# Shaping a nanobody against an S9 peptidase

The target is a Phycisphaerales protein containing a peptidase S9 prolyl oligopeptidase catalytic domain. The site spans helices, strands and neighboring loops, and mixes hydrophobic, polar and charged side chains. All structures here are computed, so every effect on binding is a prediction rather than a measurement.

Target sequence: MAKIDPMQHLDSFRPIPMLVLHSEADEVVPFAGMQGFLDALREHYVGQDADPDLIELTAWPTTGAQSEHAGFGKMAAIAKTLQVEFLQRHLVNP

Starting nanobody sequence: QVQLVESGGGLVQAGGSLRLSCAASGSKGPPLLQGWYRQAPGKQRELVAAIDKDGDIYYADSVKGRFTLSRDNAKNTVYLQMNSLKPEDTAVYYCNVNARRTYWGQGTQVTVSS

The 114-residue nanobody begins without a reliable placement on the target. Its binding loops are CDR1, CDR2 and CDR3, and numbering is sequential along each chain, not by an antibody scheme. All mutations are in the binder, and the parent sequence is the best design so far.

## 1. L32Q+L33V+R100S

Leu32 and Leu33 in CDR1 and Arg100 in CDR3 have no assignable contacts. Will the target be bound less tightly after L32Q+L33V+R100S?

Yes, less tightly, according to the prediction. Neither design has a dependable pose, so contacts cannot explain why. The parent sequence stays.

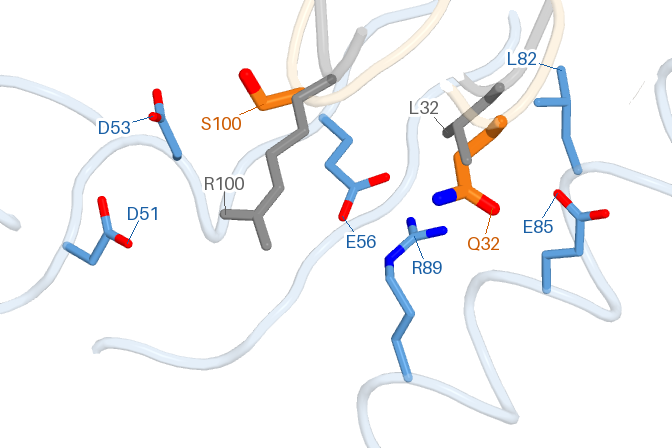
R100S and L32Q near target Asp51, Glu56, Leu82 and Glu85, with old side chains gray, new ones orange and target residues blue. Dashes in these pictures mark polar contacts in a single prediction; some don't hold up in repeat predictions, and the text doesn't count them.

## 2. D52V+N98F+R101G

Asp52 in CDR2 and Asn98 and Arg101 in CDR3 also lack defined partners. Is D52V+N98F+R101G a poorer binder than the parent sequence?

Yes, it is predicted to be poorer, and is dropped. Its placement remains uncertain, leaving no structural explanation.

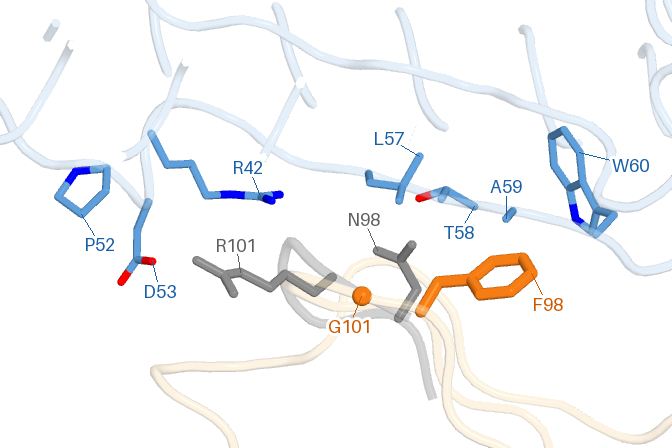
N98F and R101G with target Arg42, Asp53, Leu57 and Thr58.

## 3. K53I+D54Y+T102D

Lys53 and Asp54 lie in CDR2 and Thr102 in CDR3, all without established contacts. How is binding affected by K53I+D54Y+T102D?

Positively, in the model, and this becomes the parent sequence. A pose emerges: Tyr54 rests against target Thr81 and Glu85 and hydrogen-bonds to Gln88, while Ile53 grazes Glu85. Binder Asp102 hydrogen-bonds to the backbone of target Ala59. Gripping both a helix and a strand may settle the nanobody, though no single mutation can be credited.

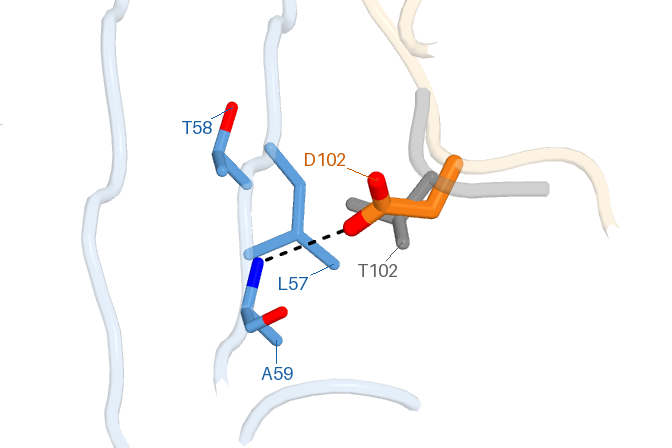
T102D beside target Leu57, Thr58 and Ala59.

## 4. R100N+R101F

In CDR3, Arg100 lies against target Glu56 and shares a backbone hydrogen bond with Leu57. Arg101 forms a salt bridge with target Asp53 and touches Arg42. Each sits near a like charge, target Arg89 and Arg42 respectively. In which direction does R100N+R101F shift affinity?

Downward; predicted affinity drops sharply, and the variant is discarded. No reliable pose survives. The arginines' attraction to this acidic patch probably outweighs the nearby repulsion.

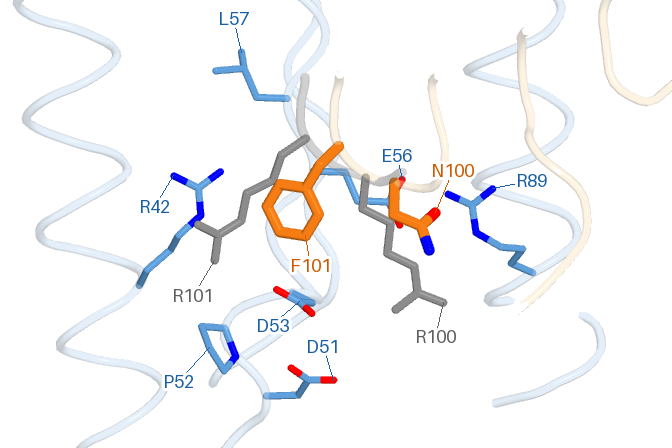
R100N+R101F among target Arg42, Asp53, Glu56 and Arg89.

## 5. G29W

Gly29 in CDR1 makes no consistent target contact. How should G29W rank against the parent sequence?

Above it in predicted binding, so it is carried forward. Trp29 leans on target Asp53 and hydrogen-bonds to it. The large indole probably reaches a surface that glycine, having no side chain, cannot.

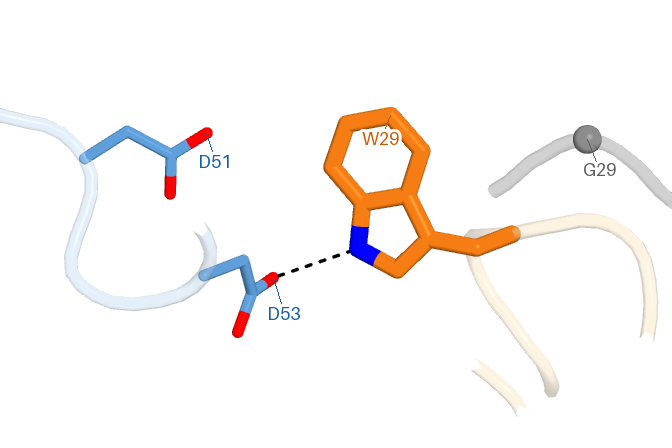
G29W near target Asp51 and Asp53.

## 6. L32P+N98F

Leu32 in CDR1 touches target Glu85, and Asn98 in CDR3 hydrogen-bonds to target Thr58 and the Leu57 backbone. Does L32P+N98F help or hurt?

It helps predicted binding and becomes the parent sequence. Pro32 still touches Glu85, while Phe98 nestles against target Leu19, Thr58 and Leu82. Binder Tyr54 leaves Thr81, packs against Val84 and Gln88, and gains a hydrogen bond to the Glu85 backbone. Trp29 loses its Asp53 contacts.

Covering two leucines with an aromatic ring plausibly repays the lost hydrogen bonds. However, N98F is not isolated here, and it also appears in the unsuccessful second variant.

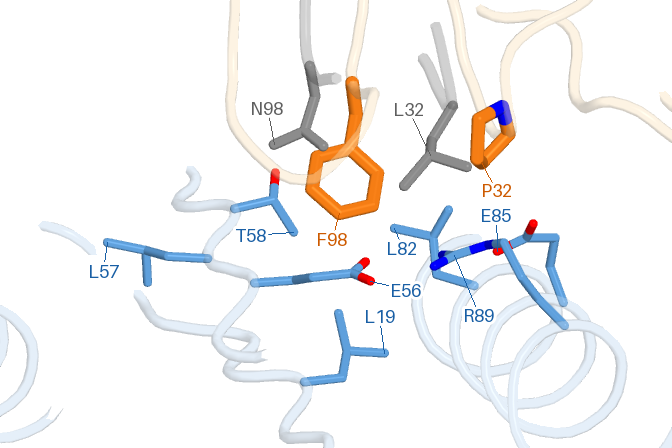
L32P+N98F with target Leu19, Thr58, Leu82 and Glu85.

## 7. D52Q+D102T

Asp52 in CDR2 touches and hydrogen-bonds to target Thr81. Asp102 in CDR3 does the same with target Thr58 and also bonds to the Ala59 backbone. Will the target be bound less tightly after D52Q+D102T?

Yes, far less tightly in the prediction, so both aspartates stay. The variant cannot be placed with confidence. Glutamine may be too long, or threonine a poor substitute for a carboxylate that accepts hydrogen bonds from the strand.

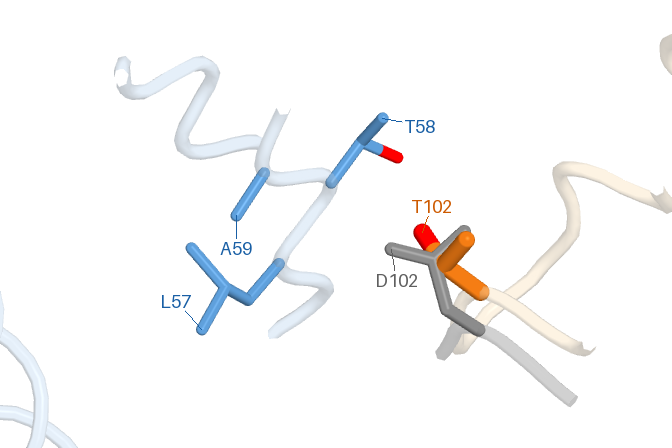
D102T beside target Leu57, Thr58 and Ala59.

## 8. I53P+D102A

Ile53 in CDR2 only brushes target Glu85, while Asp102 bonds to target Thr58 and Ala59. Is I53P+D102A a poorer binder than the parent sequence?

Yes, it is expected to be much poorer, and is set aside. It has no settled pose. Alanine cannot make side-chain hydrogen bonds, which again suggests a role for Asp102, although proline could also distort CDR2.

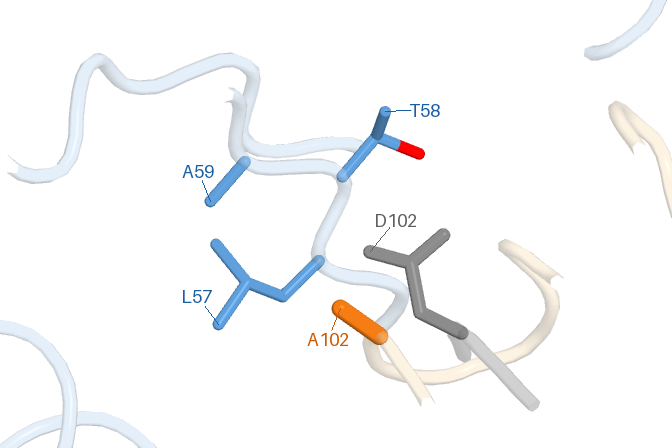
D102A beside target Leu57, Thr58 and Ala59.

## 9. R100F

Arg100 in CDR3 now forms a salt bridge with target Asp51, lies against Asp53 and Glu56, and keeps its backbone bond to Leu57. How is binding affected by R100F?

Negatively, with a large predicted loss, so arginine stays. Phe100 finds no consistent partner, and Tyr54 loses its packing against target Val84 and Gln88. This lone mutation shows that position 100 matters in the model, probably because three acidic neighbors suit a flexible positive side chain better than a neutral ring.

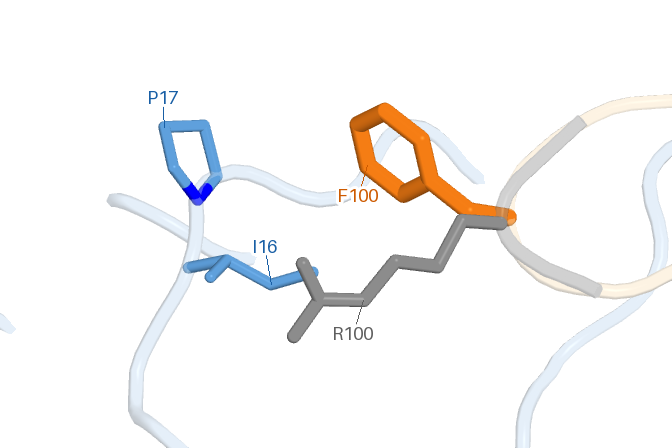
R100F near target Ile16 and Pro17, with the old binder laid onto the new pose.

## 10. Y54H+F98L

Tyr54 in CDR2 contacts target Val84, Glu85 and Gln88, and Phe98 in CDR3 covers target Leu19, Thr58 and Leu82. Which way does Y54H+F98L shift affinity?

Downward; computed affinity falls steeply, and the parent sequence stands. The pose becomes uncertain. Both replacements are smaller and may fill their surfaces less well, but their effects cannot be separated.

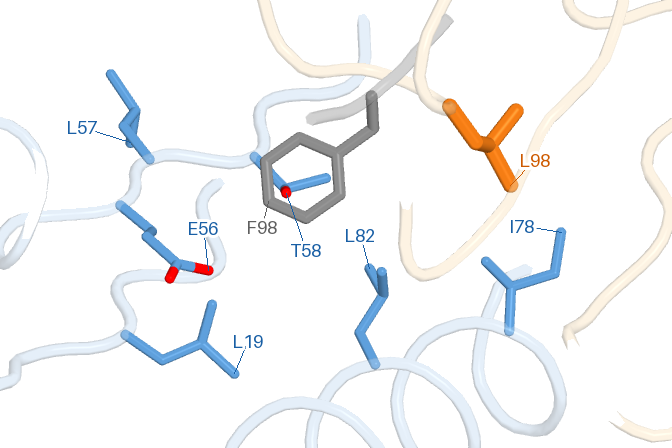
F98L among target Leu19, Thr58, Ile78 and Leu82.

## 11. P32L+L33V+Q34E

In CDR1, Pro32 touches target Glu85, Leu33 meets target Ile78 and Leu82, and Gln34 has no steady partner. How should P32L+L33V+Q34E rank against the parent sequence?

Far below it in predicted binding, so it is not kept. Leu32 touches Leu82 and Glu85, Val33 retains both partners, and Glu34 finds none. Binder Trp29, Asp52 and Ile53 gain packing, but framework Gln44 loses its hold on target Pro61 and Thr62.

The local contacts do not explain so large a loss. The nanobody may tilt, or the added negative charge may be unfavorable.

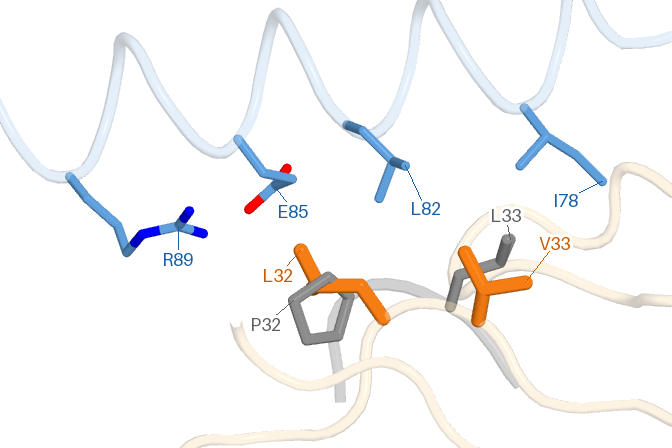
P32L and L33V with target Ile78, Leu82 and Glu85.

## 12. P32L+Y54F

Pro32 in CDR1 rests on target Glu85, while Tyr54 in CDR2 hydrogen-bonds to target Gln88 and the Glu85 backbone. Does P32L+Y54F help or hurt?

It hurts predicted binding severely and is dropped. No dependable pose remains. Phenylalanine lacks tyrosine's hydroxyl, so lost hydrogen bonding is one plausible cause. Another is that CDR1 loses proline's rigidity.

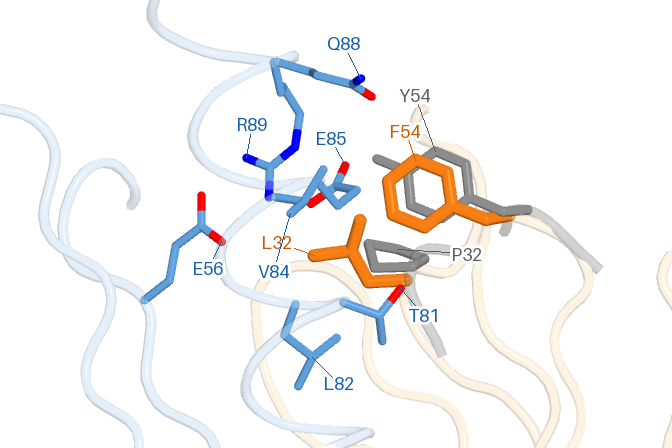
P32L+Y54F laid onto the earlier design's pose, near target Leu82, Glu85 and Gln88.

## 13. D52N

Asp52 in CDR2 sits against target Thr81 and hydrogen-bonds to it. Will the target be bound less tightly after D52N?

Yes, less tightly in the model, so aspartate stays. Asn52 keeps the hydrogen bond but not the packing. Binder Ile53 settles against Glu85, while Pro32, Leu33 and Tyr54 lose contact with target Glu85, Ile78 and Val84 respectively. Swapping a carboxylate for a similarly sized amide seems to disturb the fit along the helix.

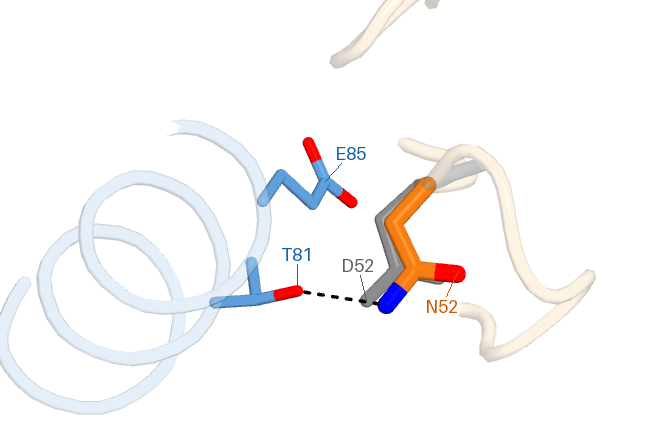
D52N beside target Thr81 and Glu85.

## 14. L33F+Y54F

Leu33 in CDR1 fits against target Ile78 and Leu82, and Tyr54 in CDR2 bonds to target Glu85 and Gln88. Is L33F+Y54F a poorer binder than the parent sequence?

Yes, far poorer by prediction, and it is rejected. It has no reliable placement. Phe33 may crowd the helix, and a second loss involving Y54F suggests, without proving, that the hydroxyl matters.

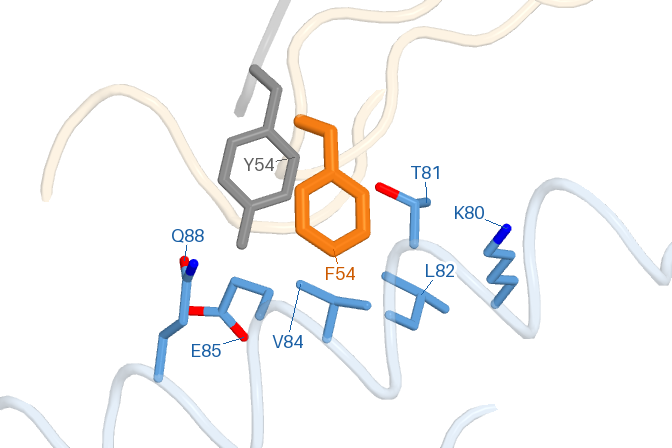
Y54F laid onto the earlier design's pose, near target Val84, Glu85 and Gln88.

## 15. D52S+I53H

In CDR2, Asp52 bonds to target Thr81 and Ile53 skims target Glu85. How is binding affected by D52S+I53H?

It isn't, really: predicted binding is about level, and the parent sequence stays. Ser52 scarcely reaches Thr81, but His53 packs against Glu85. Binder Tyr58 now hydrogen-bonds to Thr81, Tyr54 touches Thr81 while losing its bond to the Glu85 backbone, and Phe98 reaches target Leu57. These gains may offset the losses, so Asp52 appears replaceable in some settings.

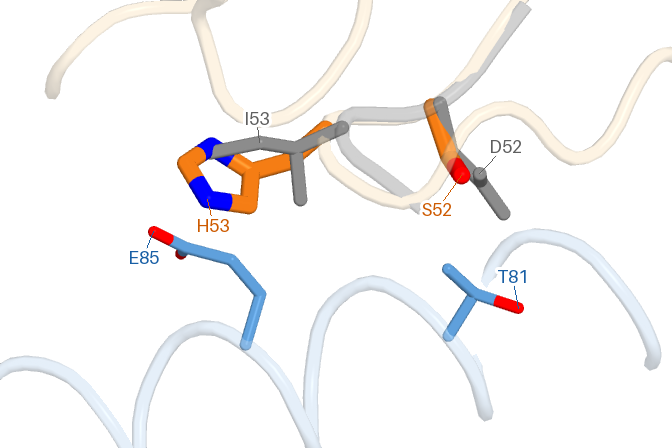
D52S+I53H beside target Thr81 and Glu85.

## 16. Y58I+R100L

Tyr58 in CDR2 lies on target Ala77 and Ile78, and Arg100 in CDR3 engages target Asp51, Asp53, Glu56 and Leu57. In which direction does Y58I+R100L move affinity?

Downward; expected affinity drops greatly, and the variant is discarded. Its pose is unresolved. Losing arginine's charge could suffice, given R100F, so the contribution of Y58I is unknown.

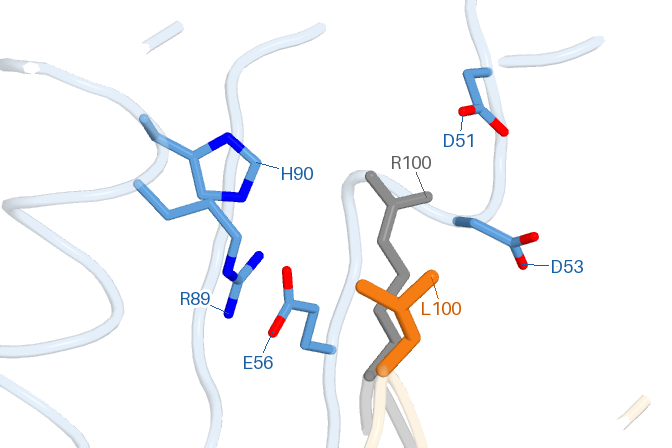
R100L laid onto the earlier design's pose, near target Asp51, Asp53 and Glu56.

## The resulting design

The best design overall is variant 6, carrying G29W+L32P+K53I+D54Y+N98F+T102D. It is predicted to bind far better than the start, with a moderately confident interface.

Final sequence: QVQLVESGGGLVQAGGSLRLSCAASGSKWPPPLQGWYRQAPGKQRELVAAIDIYGDIYYADSVKGRFTLSRDNAKNTVYLQMNSLKPEDTAVYYCNVFARRDYWGQGTQVTVSS

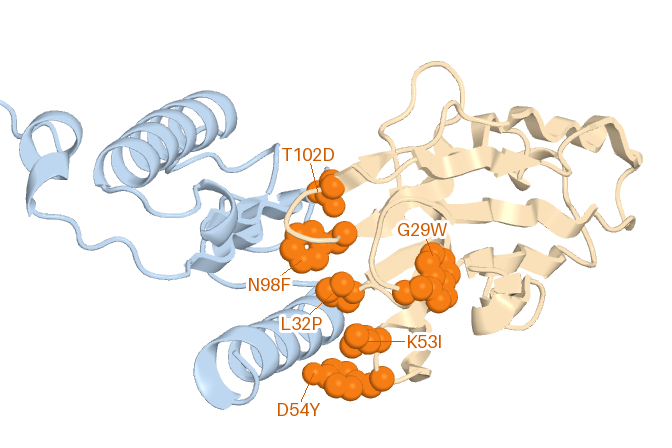
The whole final complex, with the target pale blue, the binder pale orange and side chains that differ from the start as orange spheres.

## What this target wants

Around the target's strand, the predictions favor a CDR3 that combines charge, packing and hydrogen bonds. Arg100, facing target Asp51, Asp53 and Glu56, has the clearest support, and Arg101 adds a salt bridge to Asp53. Aromatic Phe98 covers target Leu19 and Leu82, and Asp102 bonds to target Thr58 and Ala59. Evidence for these last three binder residues comes only from combined mutations.

Along the helix, the predictions favor a ring with a hydroxyl at binder position 54, proline at 32 and leucine at 33, again from combined changes. Position 52 suits aspartate, or serine when paired with His53. Trp29 improves predicted binding when introduced but has no steady contact in the final model. Binder Tyr58 covers target Ala77 and Ile78, while framework Tyr37, Gln44, Arg45 and Leu47 extend the interface to target Glu24, Pro61, Thr62 and Met75.

The predictions argue against neutral replacements for Arg100 and against asparagine at 52. More tentatively, they disfavor removing the Asp102 carboxylate or the Tyr54 hydroxyl, shrinking Phe98, and resizing Leu33.